The target was the curli assembly protein CsgC from Burkholderiales.

Target sequence: MVADVPLQVWLETNANAHPSIVVPYVQSTEEKQIHYELRATNKGHAGTSEVSQSGTISIPAKTPTALSKMSLSTTQDSRCQIDLTLTESGMPANTYHFDCPR

Starting nanobody, numbered sequentially along the chain: QVQLVESGGGMVQPGGSLRLSCAASGFTSNPLALSWVRRAPGKGPEWVSYIFIFSGRTIYADSVKGRFTISRDNAKNTLYLQMNSLKPEDTALYYCAREEYVDGKVLFYWGQGTQVTVSS

In silico complex, binder last:
Amino acid sequence: MVADVPLQVWLETNANAHPSIVVPYVQSTEEKQIHYELRATNKGHAGTSEVSQSGTISIPAKTPTALSKMSLSTTQDSRCQIDLTLTESGMPANTYHFDCPR
Amino acid sequence: QVQLVESGGGMVQPGGSLRLSCAASGFTSNPLALSWVRRAPGKGPEWVSYIFIFSGRTIYADSVKGRFTISRDNAKNTLYLQMNSLKPEDTALYYCAREEYVDGKVLFYWGQGTQVTVSS
């Protein structure tokens, strides 16, 4: 039995865009089908807002693969957090935490 | 009509260098990433390098790290691949690829490729 190698996961961001743009990427050594859930939570003086996107995508082996694109509005005084949850059939979900682009 | 056109391929001896170019035209959206992909004779496609447009981050396949350099000239809408210390196993048809996010989907475009042949 060969042990699974963890997915590589990162964000590509354009904080200079208005609104800011976030594109999550994954890369796997093996071809996989995954379900993703991308959630951005922004807590400010007026309360909490949340934007989420989800889908299922096939990831070719060894290939950097964009999952989706999310536009975010952020303020200097708000707390903003991005969570990406990845689920492969028959496997526990993994959640990755990122800071929002400024 | 959108178009990607690769150029700069040719024949070169082992240890030589080539610089590939990819000219983009007709695109109205900004790309997410640009990349080079190669297909050796009798093999499937293999990604070579990416440049991510927003961050400027570059990544390379292990087989080309230290020998190849991806770069971009935004003003000319042109992607480059500098290939140094070429080996016979680098012989392949090299494609320029472009990723965009359009209408809720990630779209992938590529050109017709430019041939690189490395032999004595």
């Amino acid at each position: 039995m060969v042990a699974d190698v963890p997915l590589q996961v990162w964000l590509e961001t354009n904080a200079n865009a208005h609104p800011s743009i976030v594109v999550p990427y994954v890369q796997s050594t093996e071809e996989k089908q995954i379900h993703y859930e991308l959630r951005a939570t922004n807590k400010g003086h007026a309360g909490t807002s949340e934007v989420s996107q989800s889908g299922t995508i096939s990831i070719p082996a060894k290939t950097p693969t964009a999952l989706s694109k999310m536009s975010l509005s952020t303020t200097q005084d708000s707390r903003c957090q991005i969570d990406l949850t990845l689920t492969e059939s028959g496997m526990p979900a993994n959640t990755y935490h990122f800071d929002c682009p400024r | 009509q959108v178009q990607l056109v690769e150029s700069g391929g040719g024949m070169v001896q082992p240890g030589g260098s080539l610089r590939l170019s990819c000219a983009a035209s007709g695109f109205t959206s900004n790309p997410l990433a640009l990349s080079w992909v190669r297909r050796a004779p009798g093999k499937g496609p293999e990604w070579v390098s990416y440049i991510f447009i927003f961050s400027g981050r570059t990544i390379y396949a292990d087989s080309v790290k230290g020998r190849f350099t991806i770069s971009r000239d935004n003003a000319k809408n042109t992607l480059y691949l500098q290939m140094n210390s070429l080996k016979p196993e680098d012989t392949a048809l090299y494609y320029c690829a472009r990723e965009e996010y359009v209408d809720g989907k990630v779209l992938f475009y590529w050109g017709q490729g430019t041939q690189v042949t490395v032999s004595s």

All structures and binding effects were predicted computationally, and experiments might show otherwise.

## Arg57 to Met

The binder's Arg57, in CDR2, lay against target Trp10 and formed a salt bridge with target Glu12. Once Met replaced it, predicted affinity was lower. The mutant could not be placed reliably on the target, so its contacts were unknown, but losing a polar partner for Glu12 was a plausible cause. The starting nanobody remained the working design.

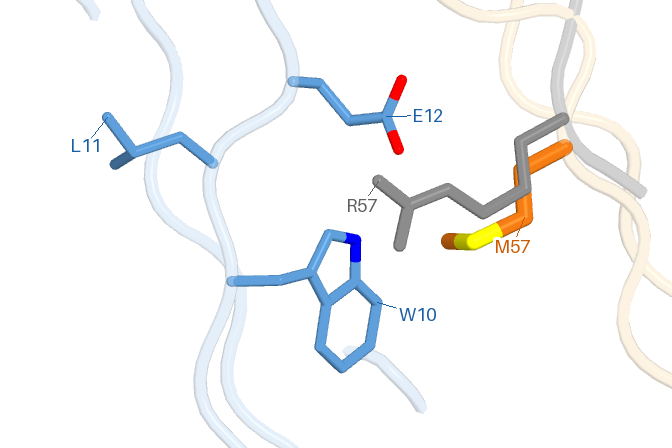
Arg57 to Met, with the old side chain in gray, the new one in orange, and target Trp10, Leu11 and Glu12 in blue. In every panel, a dashed line is a polar contact in that particular model; the text goes by what most predictions agree on, which may be fewer bonds.

## Ala33 to Asp

Ala33 in CDR1, which only grazed target Tyr25, was changed to Asp. Owing to this mutation, the modelled complex weakened greatly, and Ala was retained. No dependable binding geometry emerged. A carboxylate beside the aromatic ring may have been costly to strip of water.

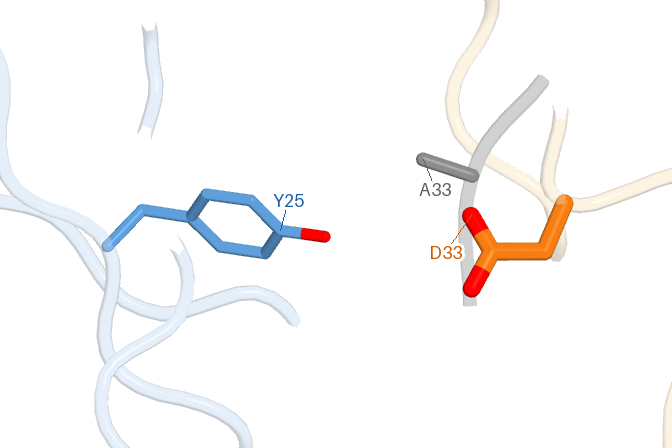
Ala33 to Asp, overlaid on the earlier design's pose beside target Tyr25.

## Ser55 to Lys

Ser55 in CDR2 was hydrogen bonded to target Glu12. After its mutation to Lys, predicted affinity was essentially unchanged. Lys bonded to target Thr13 instead. Binder Phe52 and Phe54 gained contact with target Pro64 and Glu12, respectively, while binder Val106 left target Ala66. These shifts may have offset one another, and Ser was kept.

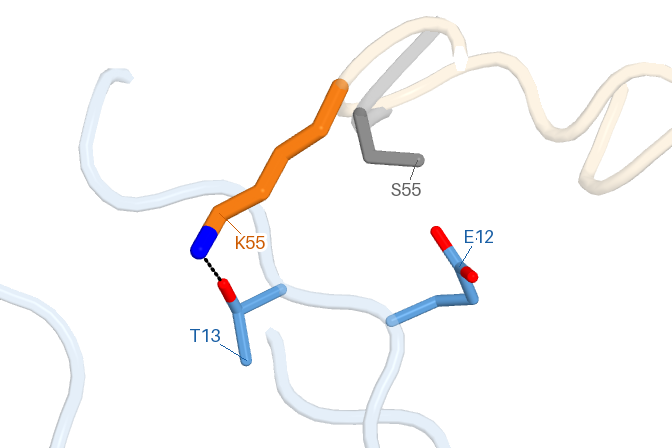
Ser55 to Lys, with target Glu12 and Thr13.

## Phe54 to Leu

Phe54 in CDR2 rested on target Thr13, Asn14 and Ile21. Its mutation to Leu was evaluated, and the predicted effect on binding was favorable. Leu kept those neighbors and also reached target Val23, although binder Arg57 and Ile59 lost their respective contacts with target Trp10 and Pro64. The branched side chain may have fitted the aliphatic patch at Ile21 and Val23 more closely. Leu54 entered the working design.

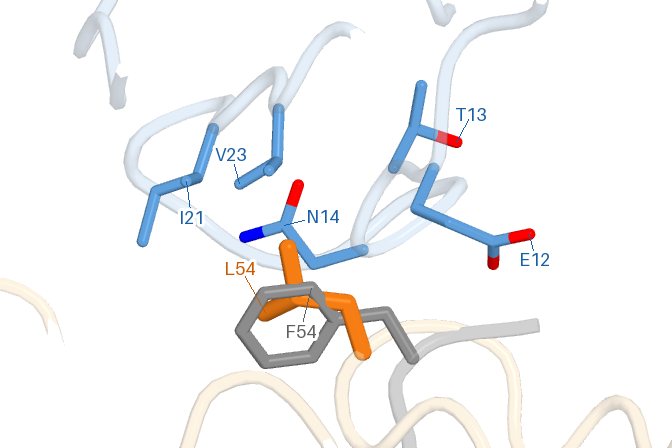
Phe54 to Leu, with target Glu12, Thr13, Asn14, Ile21 and Val23.

## Tyr101 to Phe

Tyr101 in CDR3, which lay along Ser68 and Lys69 in a target loop, was changed to Phe. This mutant was predicted to bind about as well as the working design and was not adopted. Phe touched the same residues, suggesting that the hydroxyl contributed little at this stage.

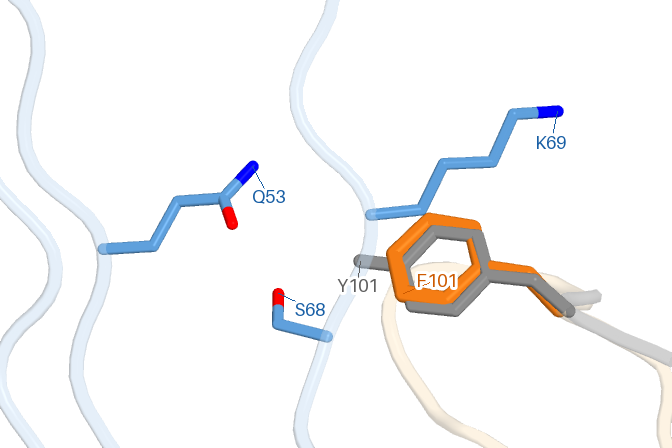
Tyr101 to Phe, with target Gln53, Ser68 and Lys69.

## Tyr101 to Asp

The same binder tyrosine was next changed to Asp, replacing the ring on target Ser68 and Lys69 with a short acid. With Asp in the sequence, computed affinity was lower, so Tyr stayed. Asp formed a salt bridge with Lys69 but no longer touched Ser68, which binder Val106 now contacted. The ion pair apparently could not compensate for the ring's broad packing surface, perhaps because water competes strongly for surface charges.

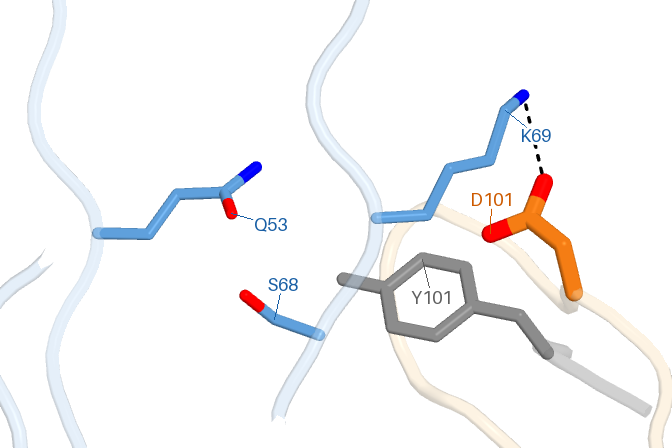
Tyr101 to Asp, near target Gln53, Ser68 and Lys69.

## Val106 to Ser

Val106 in CDR3 sat against target Ala66. Its mutation to Ser weakened the predicted complex and was discarded. Ser scarcely reached Ala66, and the contacts around target Pro64 changed: binder Phe52 moved against it, but Trp47 lost its packing there and Tyr50 its hydrogen bond to the backbone. Removing the nonpolar bulk of Val probably loosened the binder's fit along this loop.

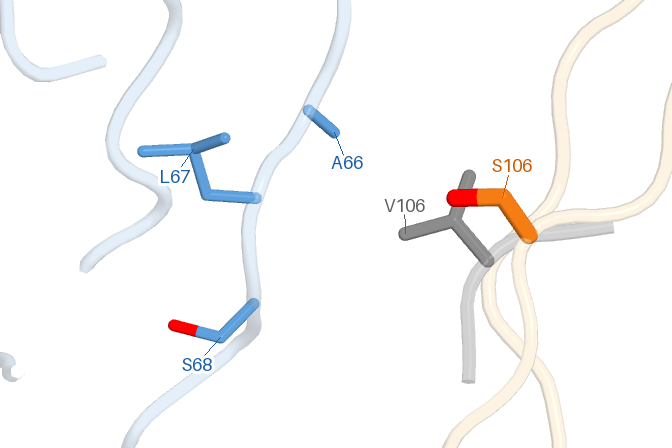
Val106 to Ser, with target Ala66, Leu67 and Ser68.

## Leu32 to Asp

Leu32 in CDR1 made a hydrophobic contact with Val23 on a target strand. After its mutation to Asp, predicted affinity was sharply reduced, and Leu was retained. The mutant had no trustworthy bound arrangement from which to read contacts. The likely difficulty was that Asp, although similar to Leu in shape, presented a charge to a nonpolar surface.

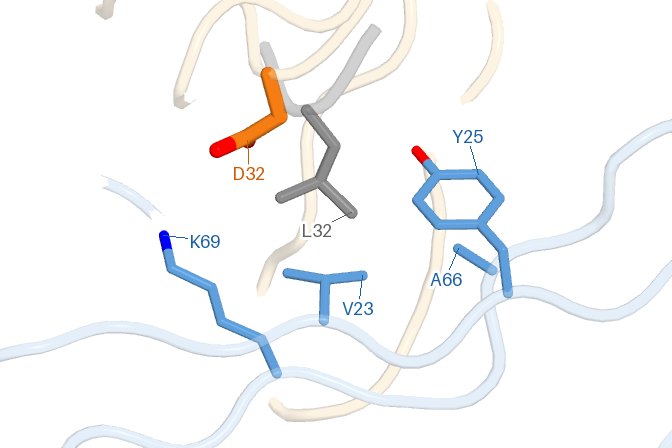
Leu32 to Asp, with target Val23, Tyr25, Ala66 and Lys69.

## Phe52 to Ile

Phe52 in CDR2 spanned the target's strand residues Trp10, Glu12 and Tyr25. Ile was evaluated in its place, and the prediction for binding was unfavorable. Ile kept Glu12 and Tyr25 but lost Trp10. Binder Leu32 also parted from target Val23, and binder Glu99 lost its hydrogen bond to Tyr25, while framework Trp47 gained contact with target Thr63. The shorter side chain seemed unable to bridge the target's aromatic residues, and Phe was kept.

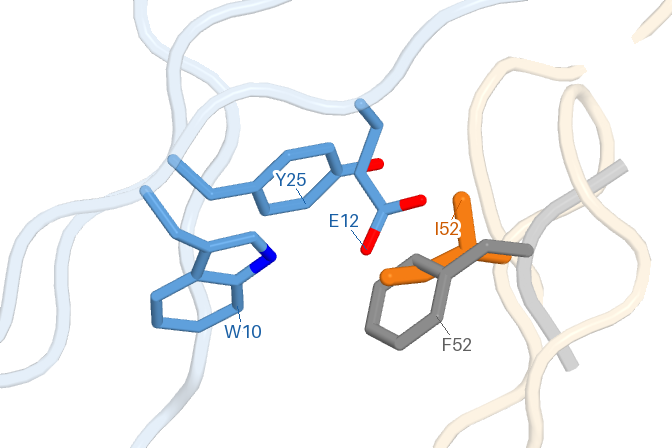
Phe52 to Ile, with target Trp10, Glu12 and Tyr25.

## Val106 to Tyr

Binder Val106, the neighbor of target Ala66, was enlarged to Tyr. This mutant was predicted to bind far worse and was set aside. Tyr touched target Ala66, Leu67 and Ser68 and hydrogen bonded to the Ser68 backbone, and binder Ile59 regained target Pro64. However, binder Leu32 lost target Val23, binder Tyr101 lost Ser68, and binder Tyr50 lost its bond to the Pro64 backbone. The large ring may have made its own contacts by displacing other parts of the interface.

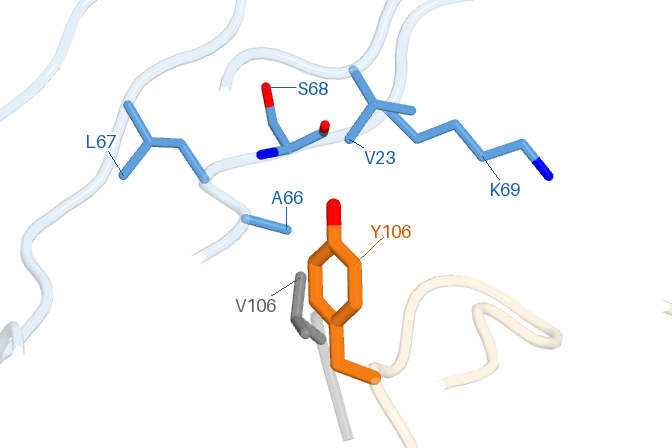
Val106 to Tyr, with target Val23, Ala66, Leu67, Ser68 and Lys69.

## Phe52 to Met

Binder Phe52, in contact with target Trp10, Glu12 and Tyr25, was changed to the more flexible Met. Once Met was present, expected affinity was lower, and Phe again remained. Like Ile, Met touched Glu12 and Tyr25 but missed Trp10, this time without disturbing contacts elsewhere. Hydrophobicity alone therefore appeared insufficient, and aromatic packing against Trp10 was the likely advantage of Phe.

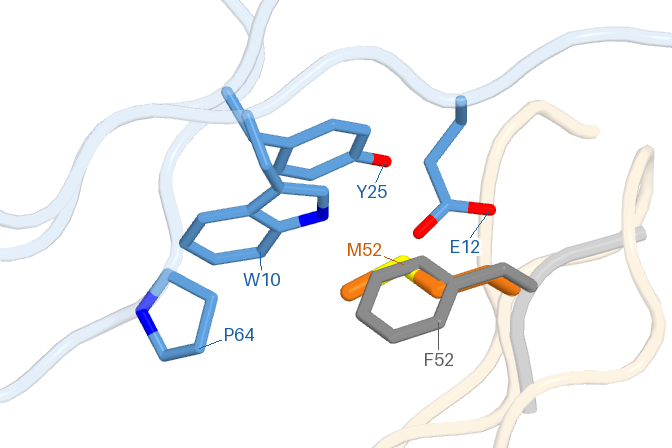
Phe52 to Met, with target Trp10, Glu12, Tyr25 and Pro64.

## Tyr101 to Thr

Binder Tyr101, whose ring covered target Ser68 and Lys69, was shortened to Thr. As a result, the modelled complex weakened, and the mutation was dropped. Thr touched only Lys69. Since Asp had also lost Ser68 and Phe had preserved it, the position seemed to need a ring broad enough to cover both target residues.

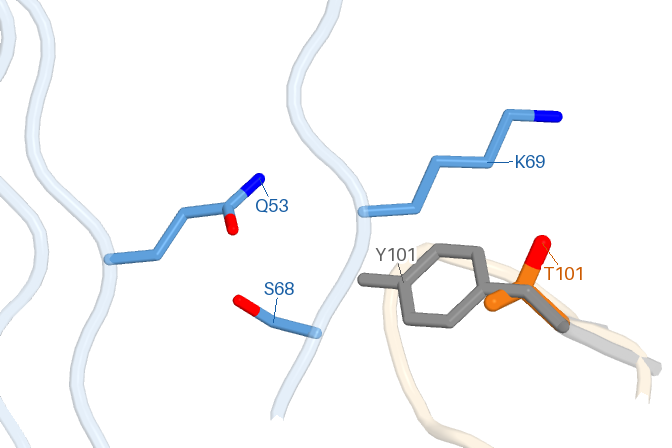
Tyr101 to Thr, beside target Gln53, Ser68 and Lys69.

## Glu99 to Gln

Glu99 in CDR3 lay against target Tyr25 and hydrogen bonded both to that residue and to the backbone of target Ala66. After its mutation to Gln, predicted affinity improved. Gln gave up Tyr25 and bonded to the backbone of target Pro64 as well as Ala66, while binder Phe108 gained contact with target Thr65. Unlike a carboxylate, an amide can donate a hydrogen bond to a backbone carbonyl, and it is less costly to bury, which probably suited this loop. Gln99 joined Leu54 in the working design.

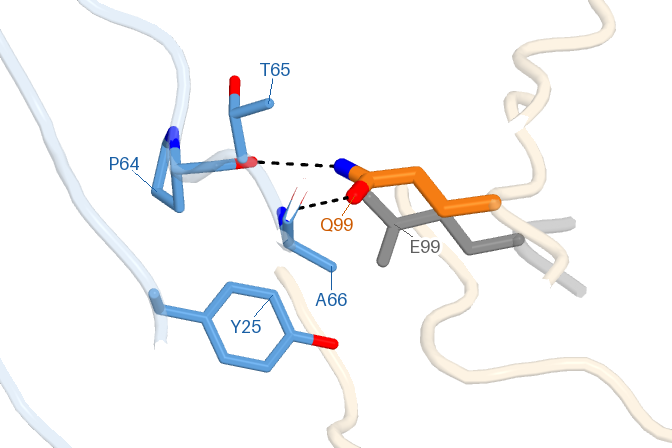
Glu99 to Gln, with target Tyr25, Pro64, Thr65 and Ala66.

## Leu54 to Tyr

Binder Leu54 touched target Thr13, Asn14, Ile21 and Val23. Its mutation to Tyr was assessed, and the computed effect on binding was favorable. Of those neighbors Tyr kept only Ile21, but it now lay against target Lys69 and hydrogen bonded to it. Binder Leu32 also reached Lys69, binder Ser55 packed against target Glu12, and binder Tyr101 gained a hydrogen bond to target Gln53. The hydroxyl, absent from both Phe and Leu, may have provided a new anchor. Tyr54 was carried forward.

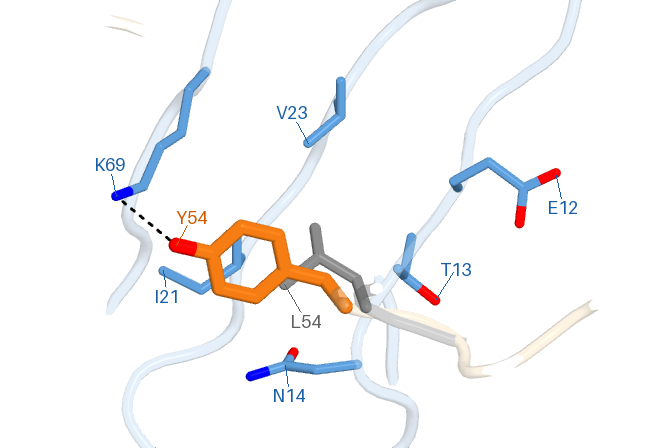
Leu54 to Tyr, with target Glu12, Thr13, Asn14, Ile21, Val23 and Lys69.

## Arg57 to Asn

Binder Arg57, whose remaining contact was the salt bridge with target Glu12, was changed to Asn. The mutant was predicted to bind about as well as the working design, which kept Arg. Asn hydrogen bonded to Glu12, suggesting that a neutral donor could stand in for the positive charge.

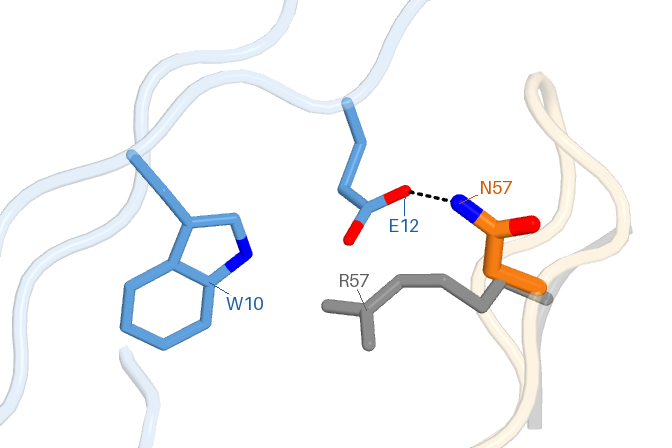
Arg57 to Asn, with target Trp10 and Glu12.

## Arg57 to His

Binder Arg57, still paired with target Glu12, was changed to His. With this mutation in place, predicted affinity was about the same, and Arg was retained. His lay against Glu12 and hydrogen bonded to it. Both Asn and His thus offered a polar contact that Met could not readily make, although Met had been tested in an earlier design and the comparison was indirect.

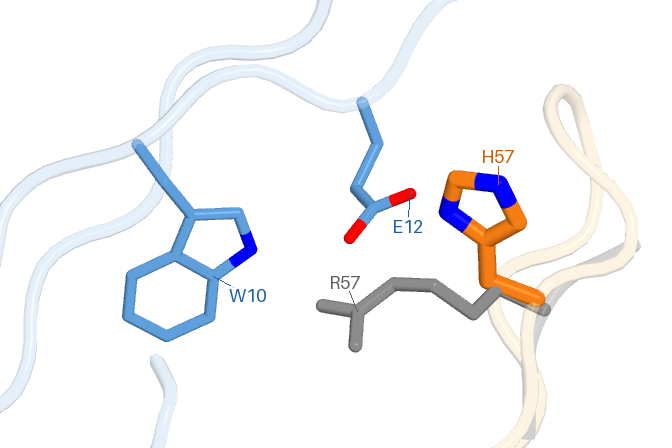
Arg57 to His, beside target Trp10 and Glu12.

## The resulting design

The best design carried Phe54 to Tyr, reached by way of Leu, and Glu99 to Gln. It was predicted to bind far better than the starting nanobody, and its interface was modelled with confidence.

Final sequence: QVQLVESGGGMVQPGGSLRLSCAASGFTSNPLALSWVRRAPGKGPEWVSYIFIYSGRTIYADSVKGRFTISRDNAKNTLYLQMNSLKPEDTALYYCARQEYVDGKVLFYWGQGTQVTVSS

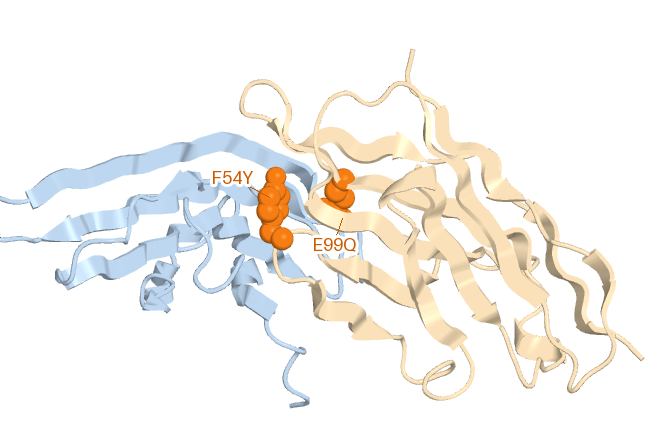
The whole final complex, with the target in pale blue, the binder in pale orange, and the changed side chains, Tyr54 and Gln99, as orange spheres.

Against the strands of CsgC, the predictions favored a nonpolar Leu32 on target Val23 and an aromatic Phe52 across target Trp10, Glu12 and Tyr25. Binder position 54 did best with Tyr, which combined packing on target Ile21 with a hydrogen bond to target Lys69. Position 57 accepted charged or neutral hydrogen-bond donors for target Glu12, and position 55 tolerated either Ser or Lys.

Along the target loop from Lys62 to Lys69, the predictions favored a neutral amide at binder position 99 to engage the backbone, an aromatic ring at 101, and a compact nonpolar residue at 106. Binder Trp47 and Tyr50 also held this loop around Pro64, though neither was mutated.

The changes most strongly disfavored were Asp at binder position 32 or 33 and the bulky Tyr at 106. Predicted binding also fell when the ring was removed at 52 or 101, when Val106 was reduced to Ser, or when Met occupied position 57. A new salt bridge or hydrogen bond did not by itself ensure a predicted gain when established packing was lost alongside it.